# Designing a Helical Binder Against a Hemerythrin-like Domain

The target was a hemerythrin-like domain-containing protein from Comamonadaceae, and the binder was a 79-residue helical minibinder. The site posed a mixed chemical problem. Target residues V44, W45, M48, L97, M106, L183 and L184 offered greasy surface, while H90, H101, Y102 and E188 brought polar or charged groups. A binder had to fill the first without stranding the second.

Target sequence: MTSTSTTRNAANDAPRLGPDLLYLLQRLPRERWPAEAAHGTAGVWLNMHASLRHGQRQLEALAQQWQHKAVDWVGFRKQALPMLDAHLGHLHGHHRLEDQHYFPAMRRAEPRLDKGFNLRAADHERIDASVRDLQRLRTQLAHASPAEAAAWQCAHDMARALPVCGTLLAQHLGDEEDLVIPLLALSEAAPRAA

Starting binder sequence: MTEELRQGHLGMIEESLRLLKKQMRKVKAKGSWTAGDRLVVSFLIRTIKFYQDMVGDHDSPEFKRISKLLDKYQKELDS

This is the structural model for those sequences.
């Protein structure tokens, strides 16, 4: 009888990659990526994700400054609007590219991972909902006057929404890398005996 | 977009293009395409196109040269 047990953090009950989805990761585990994957095509993927993580961290840092009164409303708005535009555009474009082109090609190359890519596409729907909320708040912030009580509430609501997006994004990117990085790295390398 | 972000996107194009040329040389030396080759090449072509759109400098002679090369490689991938 084949054991299918996997280790998950119970406090963060995100979708799990079953053992039938981890066979490429087992051939190229995360601790080997800096030496064996990061300089090739899988490194390009990691760099895309690092840029998305960086954009999210910058926005969350600005949200912290707002909540700790280290930036006033005018300063918050001035920084937040261009940062949101850049980050949300990059994130949305990245996920559209994955759904329309990357994942279909990867499913064809490794049909056994199909369920894993279904779960990653479902992650995109949850993140998209959070992105749409941030876009609504971005529009409100852009049109608001600092003399209005609603302007303060909009900045507060945005500062609270950004970490929610960040939590969804962090889990999603990690799960995705476990599927994609070994696939790209092994596809780029010549076939080898085990 | 900020200059820092623009330079990051240009860096993604440059590195992806370097890797794409390297993989195409491997394919040509072998004389055949594996499924892995097709995945890697298609990924790199789409990545470059995406970041070109993010930068938006489509009138650049360098971007035009890159786009012609991508079209050539796409035709080879599709053949």
């Amino acid at each position: 009888m084949t054991s299918t047990s996997t280790t998950r953090n119970a406090a963060n009950d995100a979708p799990r990659l079953g053992p039938d989805l981890l066979y490429l990761l087992q051939r190229l585990p995360r601790e080997r990526w800096p030496a064996e994957a990061a300089h090739g095509t899988a490194g390009v993927w990691l760099n895309m994700h690092a840029s998305l993580r960086h954009g999210q961290r910058q926005l969350e840092a600005l949200a912290q400054q707002w909540q700790h009164k280290a930036v006033d409303w005018v300063g918050f708005r001035k920084q937040a609007l261009p940062m949101l535009d850049a980050h949300l555009g990059h994130l949305h474009g990245h996920h559209r590219l994955e759904d329309q082109h990357y994942f279909p090609a990867m499913r064809r190359a490794e049909p056994r991972l199909d369920k894993g890519f279904n779960l990653r596409a479902a992650d995109h729907e949850r993140i998209d909902a959070s992105v749409r909320d941030l876009q609504r708040l971005r529009t409100q912030l852009a049109h608001a006057s600092p003399a209005e009580a609603a302007a303060w509430q909009c900045a507060h609501d945005m500062a609270r929404a950004l970490p929610v997006c960040g939590t969804l994004l962090a889990q999603h990117l990690g799960d995705e890398e476990d599927l994609v990085i070994p696939l790209l790295a092994l596809s780029e390398a010549a076939p080898r005996a085990a | 977009m900020t200059e820092e972000l623009r330079q990051g996107h240009l860096g993604m194009i440059e590195e992806s293009l370097r890797l794409l040329k390297k993989q195409m040389r491997k394919v040509k030396a072998k004389g055949s395409w594996t499924a892995g080759d097709r995945l890697v090449v298609s990924f790199l072509i789409r990545t470059i196109k995406f970041y070109q759109d993010m930068v938006g400098d489509h009138d650049s002679p360098e971007f035009k040269r890159i786009s012609k090369l991508l079209d050539k490689y796409q035709k080879e991938l599709d053949s």

In the starting design, binder helix 2 did most of the work. F43 reached T41, V44, W45, M48, Y102 and L184 of the target, and L39 covered A105, M106, L183 and L184. Helix 1 added M12 and L19.

Structures and binding outcomes alike were computed, never measured. Each mutant was compared with the incumbent, the best design so far.

## 1. L19S, Q23N and F43K

Should L19S, Q23N and F43K be made together, recognition of the target is predicted to deteriorate badly. The incumbent stayed. On helix 1, L19 had rested on target G40 and Q23 had brushed E188; S19 and N23 held neither. On helix 2, K43 lost all six of F43's partners and lay against A86, H87 and H90 in a shifted pose. A likely reason is that a charged lysine suited F43's greasy pocket poorly, though three changes were made at once.

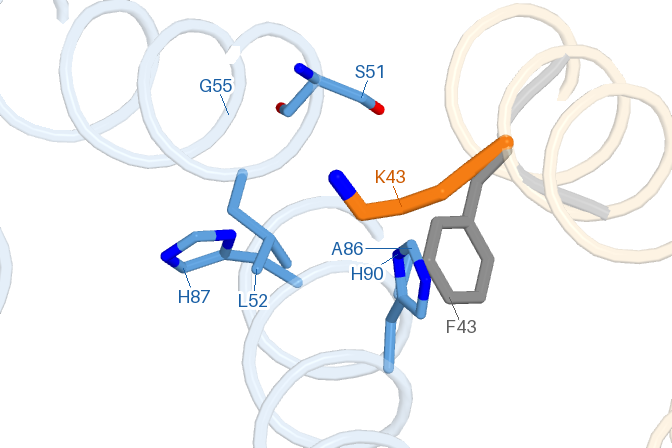
F43K, with the old side chain gray, the new one orange and target residues including A86, H87 and H90 blue. The close-ups each come from a single predicted structure, whose polar contacts are dashed; a bond that most other predictions lack is treated as absent in the text.

## 2. S16T, L39F and L44F

For binding to the target, S16T, L39F and L44F are together predicted to be strongly detrimental, so the incumbent was kept. S16, on helix 1, had only grazed V44. On helix 2, L39 had covered A105, M106, L183 and L184, and L44 had leaned on T41. The mutant could not be placed reliably, so its new contacts are unknown. Perhaps two bulky phenylalanines were more than the space allowed.

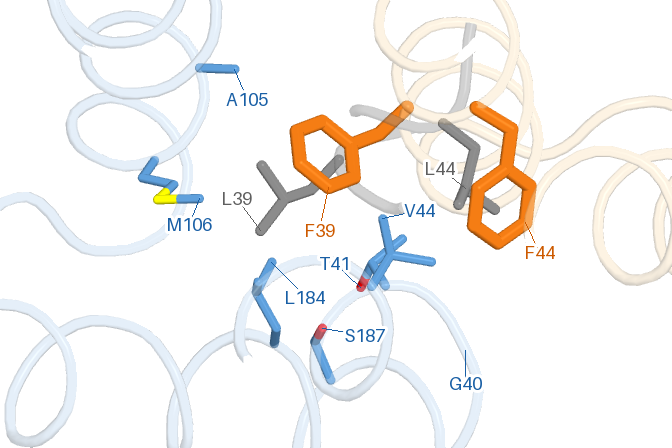
L39F and L44F beside target residues T41, A105, M106 and L184.

## 3. M12V, L39T and R46T

The M12V, L39T, R46T mutant: drop; it is predicted to bind the target worse. The incumbent stood. V12 kept only light contact with V44 and M48 and lost N47. T39 merely skimmed A109, L183, L184 and S187. T46 lay against L97, H101 and Y102 but gave up R46's hydrogen bond to H101. New contacts from binder E4 and L5 did not make up the difference. The smaller side chains at 12 and 39 probably filled the greasy surface less well.

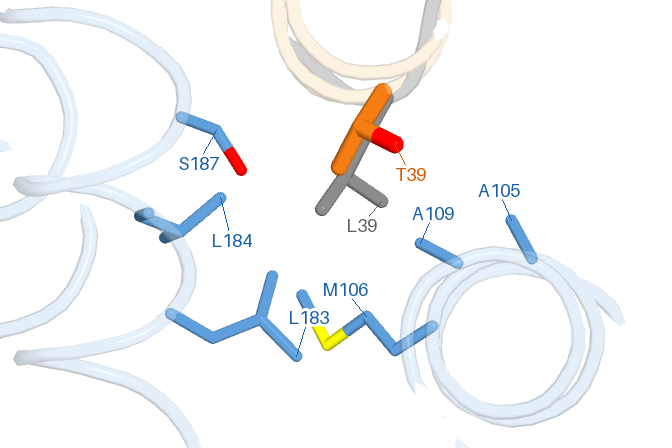
L39T beside target residues A105, M106, A109, L183 and L184.

## 4. R18F, L39A and F43I

R18F, L39A and F43I in the binder: likely a much poorer binder than the incumbent, by prediction, and not carried forward. F18, on helix 1, lost R18's slight touch on H39. The binder settled in a different pose, where A39 met Q58 and I43 met G55 and A86, far from the original partners of L39 and F43. Both helix 2 changes removed bulk, which may have weakened the hold on the original site.

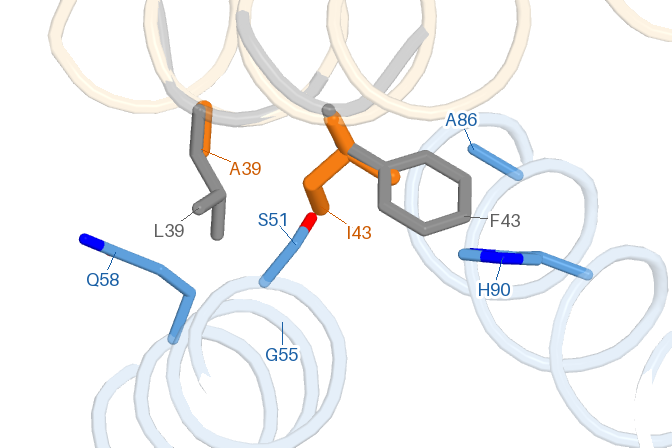
F43I and L39A, with target residues including G55, Q58 and A86.

## 5. L5A, L44F and T47A

Should L5A, L44F and T47A be made, recognition of the target is predicted to deteriorate. The incumbent remained. A5, on helix 1, still grazed A86, and F44 gained V44 while keeping T41. T47's hydrogen bond to Y102 was replaced by one from the binder's own backbone at A47. Meanwhile L39 lost M106 and L183, and V40 lost S187. The larger F44 may have disturbed these neighbors, but the bundle cannot settle it.

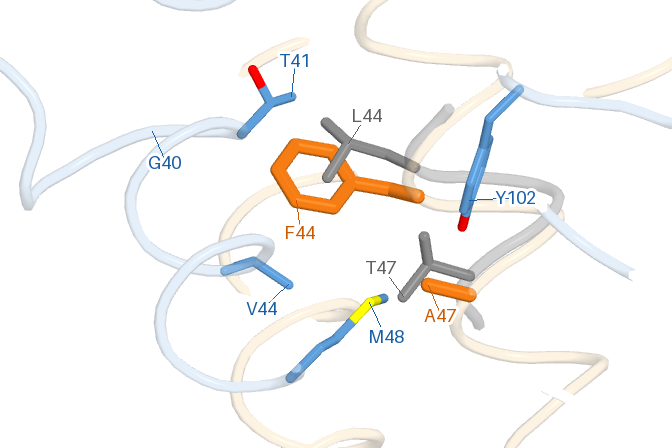
L44F and T47A beside target residues T41, V44 and Y102.

## 6. M12Y, K26P and F43E

For binding to the target, M12Y, K26P and F43E are jointly predicted to be strongly detrimental; the incumbent was retained. M12 had covered V44, N47 and M48, K26 had skimmed E188, and F43 had filled its six-residue pocket. No trustworthy placement emerged for the mutant. Glutamate's negative charge was probably a poor match for the greasy surroundings of F43, and proline inside helix 1 could have disrupted the helix itself.

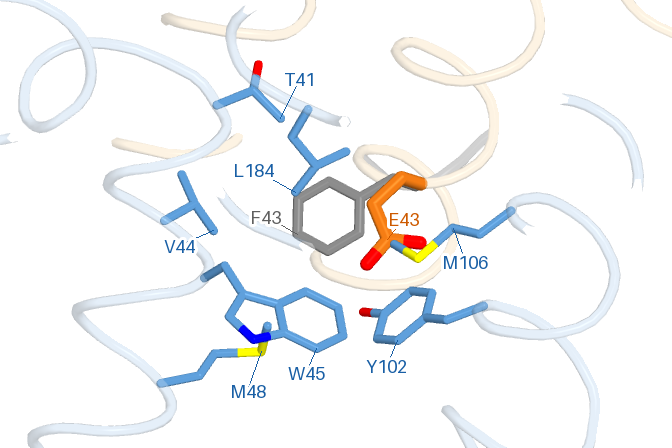
F43E laid onto the earlier design's pose, near target residues V44, W45, M48 and L184.

## 7. L5F, L39T and L44T

The L5F, L39T, L44T mutant: drop; it is predicted to bind the target far worse. The incumbent was unchanged. L5 had made only a glancing contact with A86, whereas L39 had covered A105, M106, L183 and L184, and L44 had rested on T41. The modelled complex was too uncertain to read new contacts from. Two leucines had become smaller, more polar threonines, a plausible loss of greasy contact.

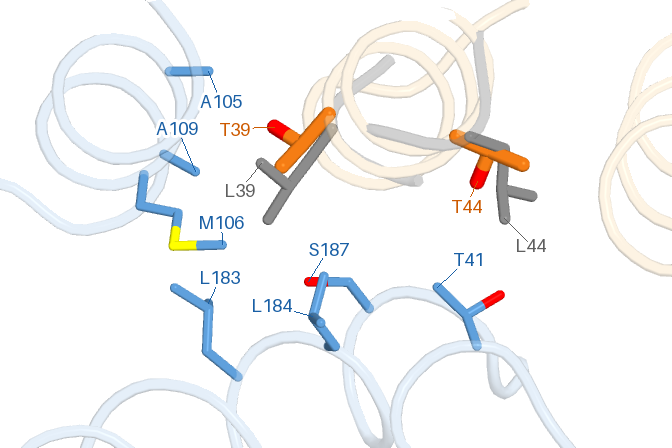
L39T and L44T laid onto the earlier design's pose, near target residues T41, M106, L183 and L184.

## 8. L44I

L44I in the binder: likely a much poorer binder than the incumbent, by prediction, so L44 was kept. This was a single change on helix 2, where L44 touched T41. Isoleucine is as greasy as leucine and about the same size, yet the mutant's position became unreliable. The contacts do not explain so large a fall.

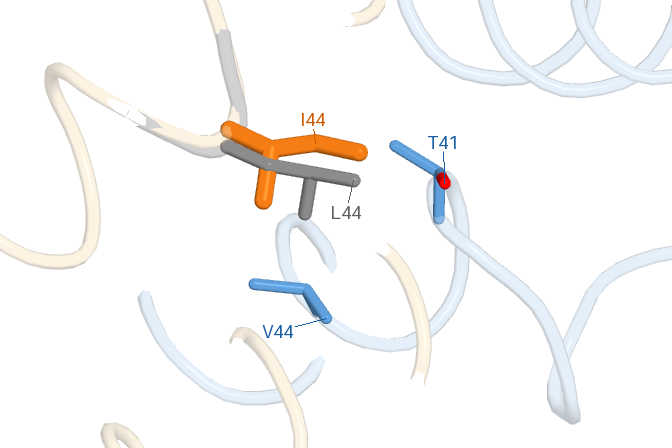
L44I laid onto the earlier design's pose, near target residues T41 and V44.

## 9. E15W, F50Y and D71E

Should E15W, F50Y and D71E be made, recognition of the target is predicted to improve. This mutant became the incumbent. On helix 1, E15 had only brushed H39 and V44; W15 spread over H39, G43, V44 and N47. On helix 2, Y50 kept L97 but lost H90 and G93. Residue 71, on helix 3, touched nothing before or after. L39 gained A109, while M12 lost M48 and Y51 lost H90. The broad aromatic W15 is a plausible source of the gain, but the three changes were never separated.

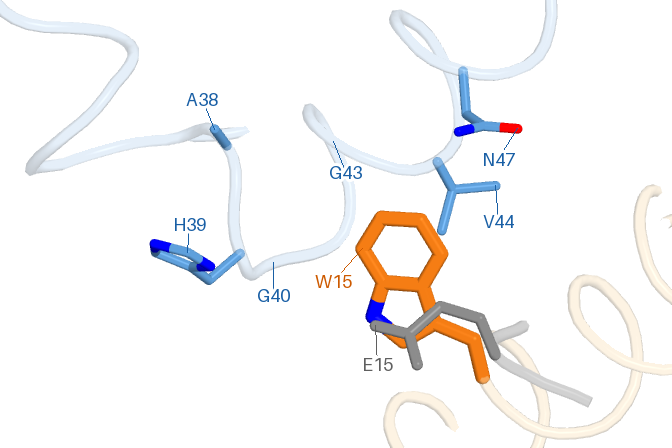
E15W beside target residues H39, G43, V44 and N47.

## 10. T47E

For binding to the target, T47E is predicted to be strongly detrimental, and the incumbent held. T47, on helix 2, had formed a hydrogen bond with Y102. With E47 in its place, the complex could no longer be positioned with confidence. Glutamate is both larger and negatively charged, and either property may have been unwelcome here.

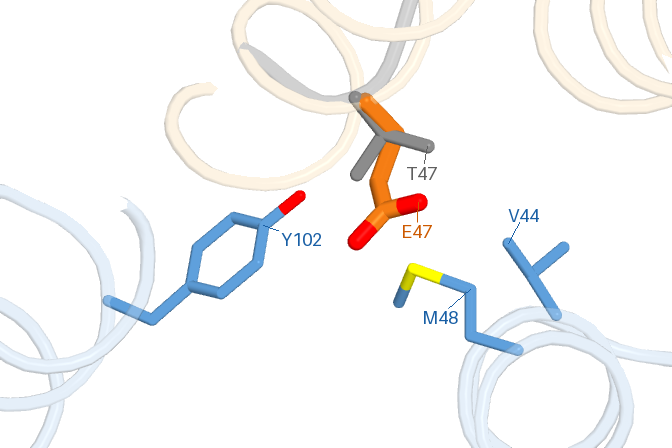
T47E laid onto the earlier design's pose, near target residues V44, M48 and Y102.

## 11. L19N, L39M and L44Q

The L19N, L39M, L44Q mutant: drop; it is predicted to bind the target far worse. The incumbent stayed. N19 still met G40, M39 kept all five of L39's partners, and Q44 formed hydrogen bonds with T41 and E188. R46 also gained one with H101. On paper this interface looked as good as before, so the contacts do not explain the result. A full contact list is no guarantee.

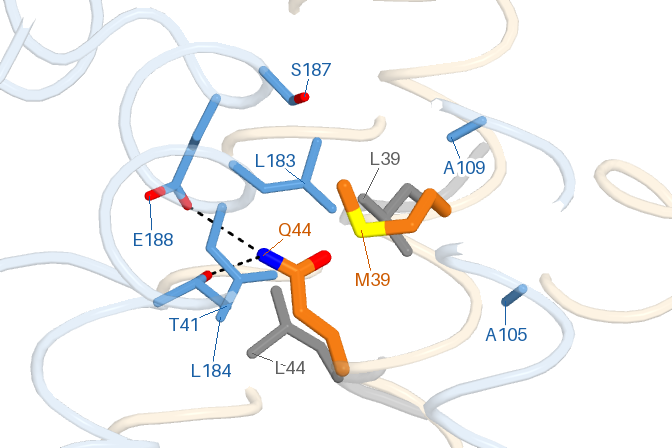
L39M and L44Q beside target residues T41, A109, L183 and E188.

## 12. Q23I, K26Q and F43L

Q23I, K26Q and F43L in the binder: likely a poorer binder than the incumbent, by prediction, and set aside. On helix 1, I23 rested on E188, but Q26 lost the hydrogen bond that K26's side chain had made to the backbone of E188. On helix 2, L43 kept Y102 and L184 and added M106, but lost T41, V44, W45 and M48. Leucine, smaller than phenylalanine and not aromatic, probably covered the pocket less fully.

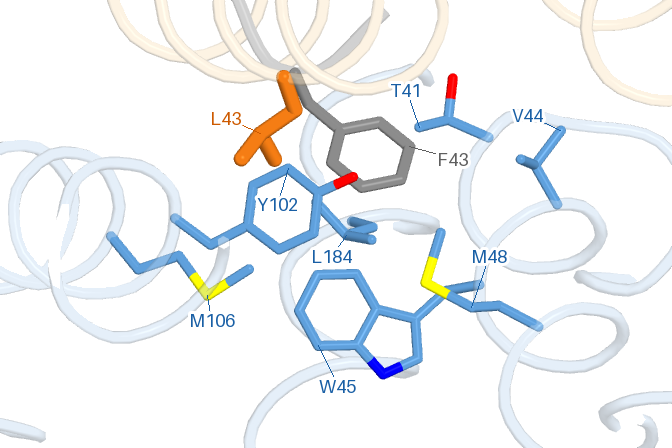
F43L beside target residues V44, W45, M48, Y102 and M106.

## 13. R46Q

Should R46Q be made, recognition of the target is predicted to improve. It became the incumbent. R46, on helix 2, had lain against L97, H101 and Y102; Q46 kept only H101. Fewer contacts do not explain a gain. One possibility is that an uncharged side chain was easier to accommodate beside this surface than a positive one.

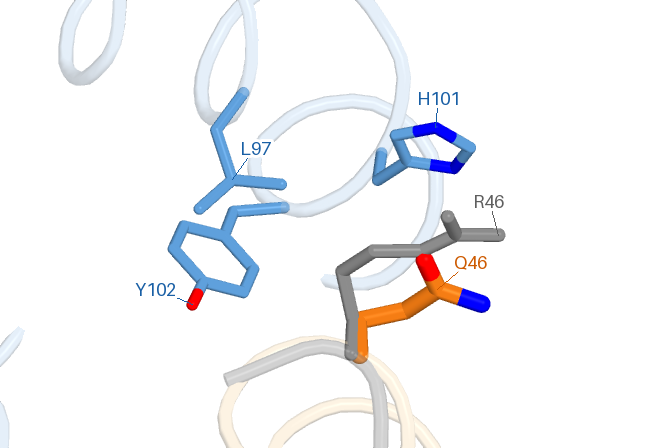
R46Q beside target residues L97, H101 and Y102.

## 14. L39Y

For binding to the target, L39Y is predicted to be strongly detrimental, so L39 was retained. The binder moved to a different pose. Y39 met H54, Q58 and M83, and its side chain formed a hydrogen bond to the backbone of G55, but every original partner of L39 was lost. Tyrosine's extra bulk and polar hydroxyl were probably a poor fit for the space leucine had filled.

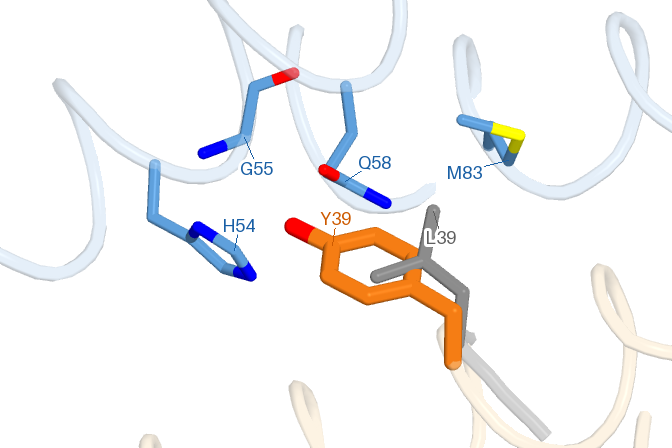
L39Y, with target residues H54, G55, Q58 and M83.

## 15. M54Y

The M54Y mutant: no gain, no loss in predicted binding. The incumbent was left as it was. Near the end of helix 2, M54 had only skimmed H90, and Y54 only skimmed G89, while T47 picked up M48. With so little contact on either side of the change, a flat result was unsurprising.

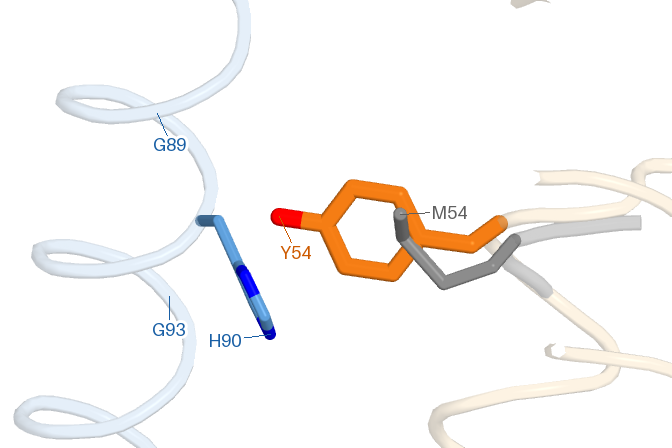
M54Y beside target residues G89, H90 and G93.

## The best design and its lessons

The best design overall was the mutant from section 13, carrying E15W, F50Y, D71E and R46Q. It is predicted to bind far better than the starting design.

Final binder sequence: MTEELRQGHLGMIEWSLRLLKKQMRKVKAKGSWTAGDRLVVSFLIQTIKYYQDMVGDHDSPEFKRISKLLEKYQKELDS

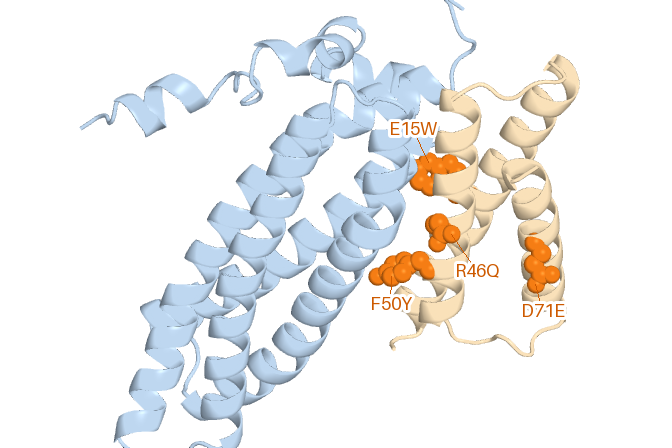
The whole final complex, with the target pale blue, the binder pale orange and the changed side chains as orange spheres.

The predictions favor a greasy helix 2 core. Position 39 wants leucine: tyrosine alone failed, and phenylalanine, methionine, threonine and alanine all fell in bundles. Position 43 seems to want phenylalanine, filling the pocket around V44, W45, M48 and L184; lysine, glutamate, isoleucine and leucine all lost, though always in company. Position 44 favors leucine, since even isoleucine alone failed.

Polar positions need care too. Threonine at 47, beside Y102, is best kept, and glutamate there avoided. At 46, near H101, uncharged glutamine beat arginine. On helix 1, a broad aromatic at 15 looks promising against H39 and V44, while M12, L19 and K26 are safest unchanged; the evidence for all four comes from combined changes. Position 54 tolerated methionine or tyrosine and offers little leverage.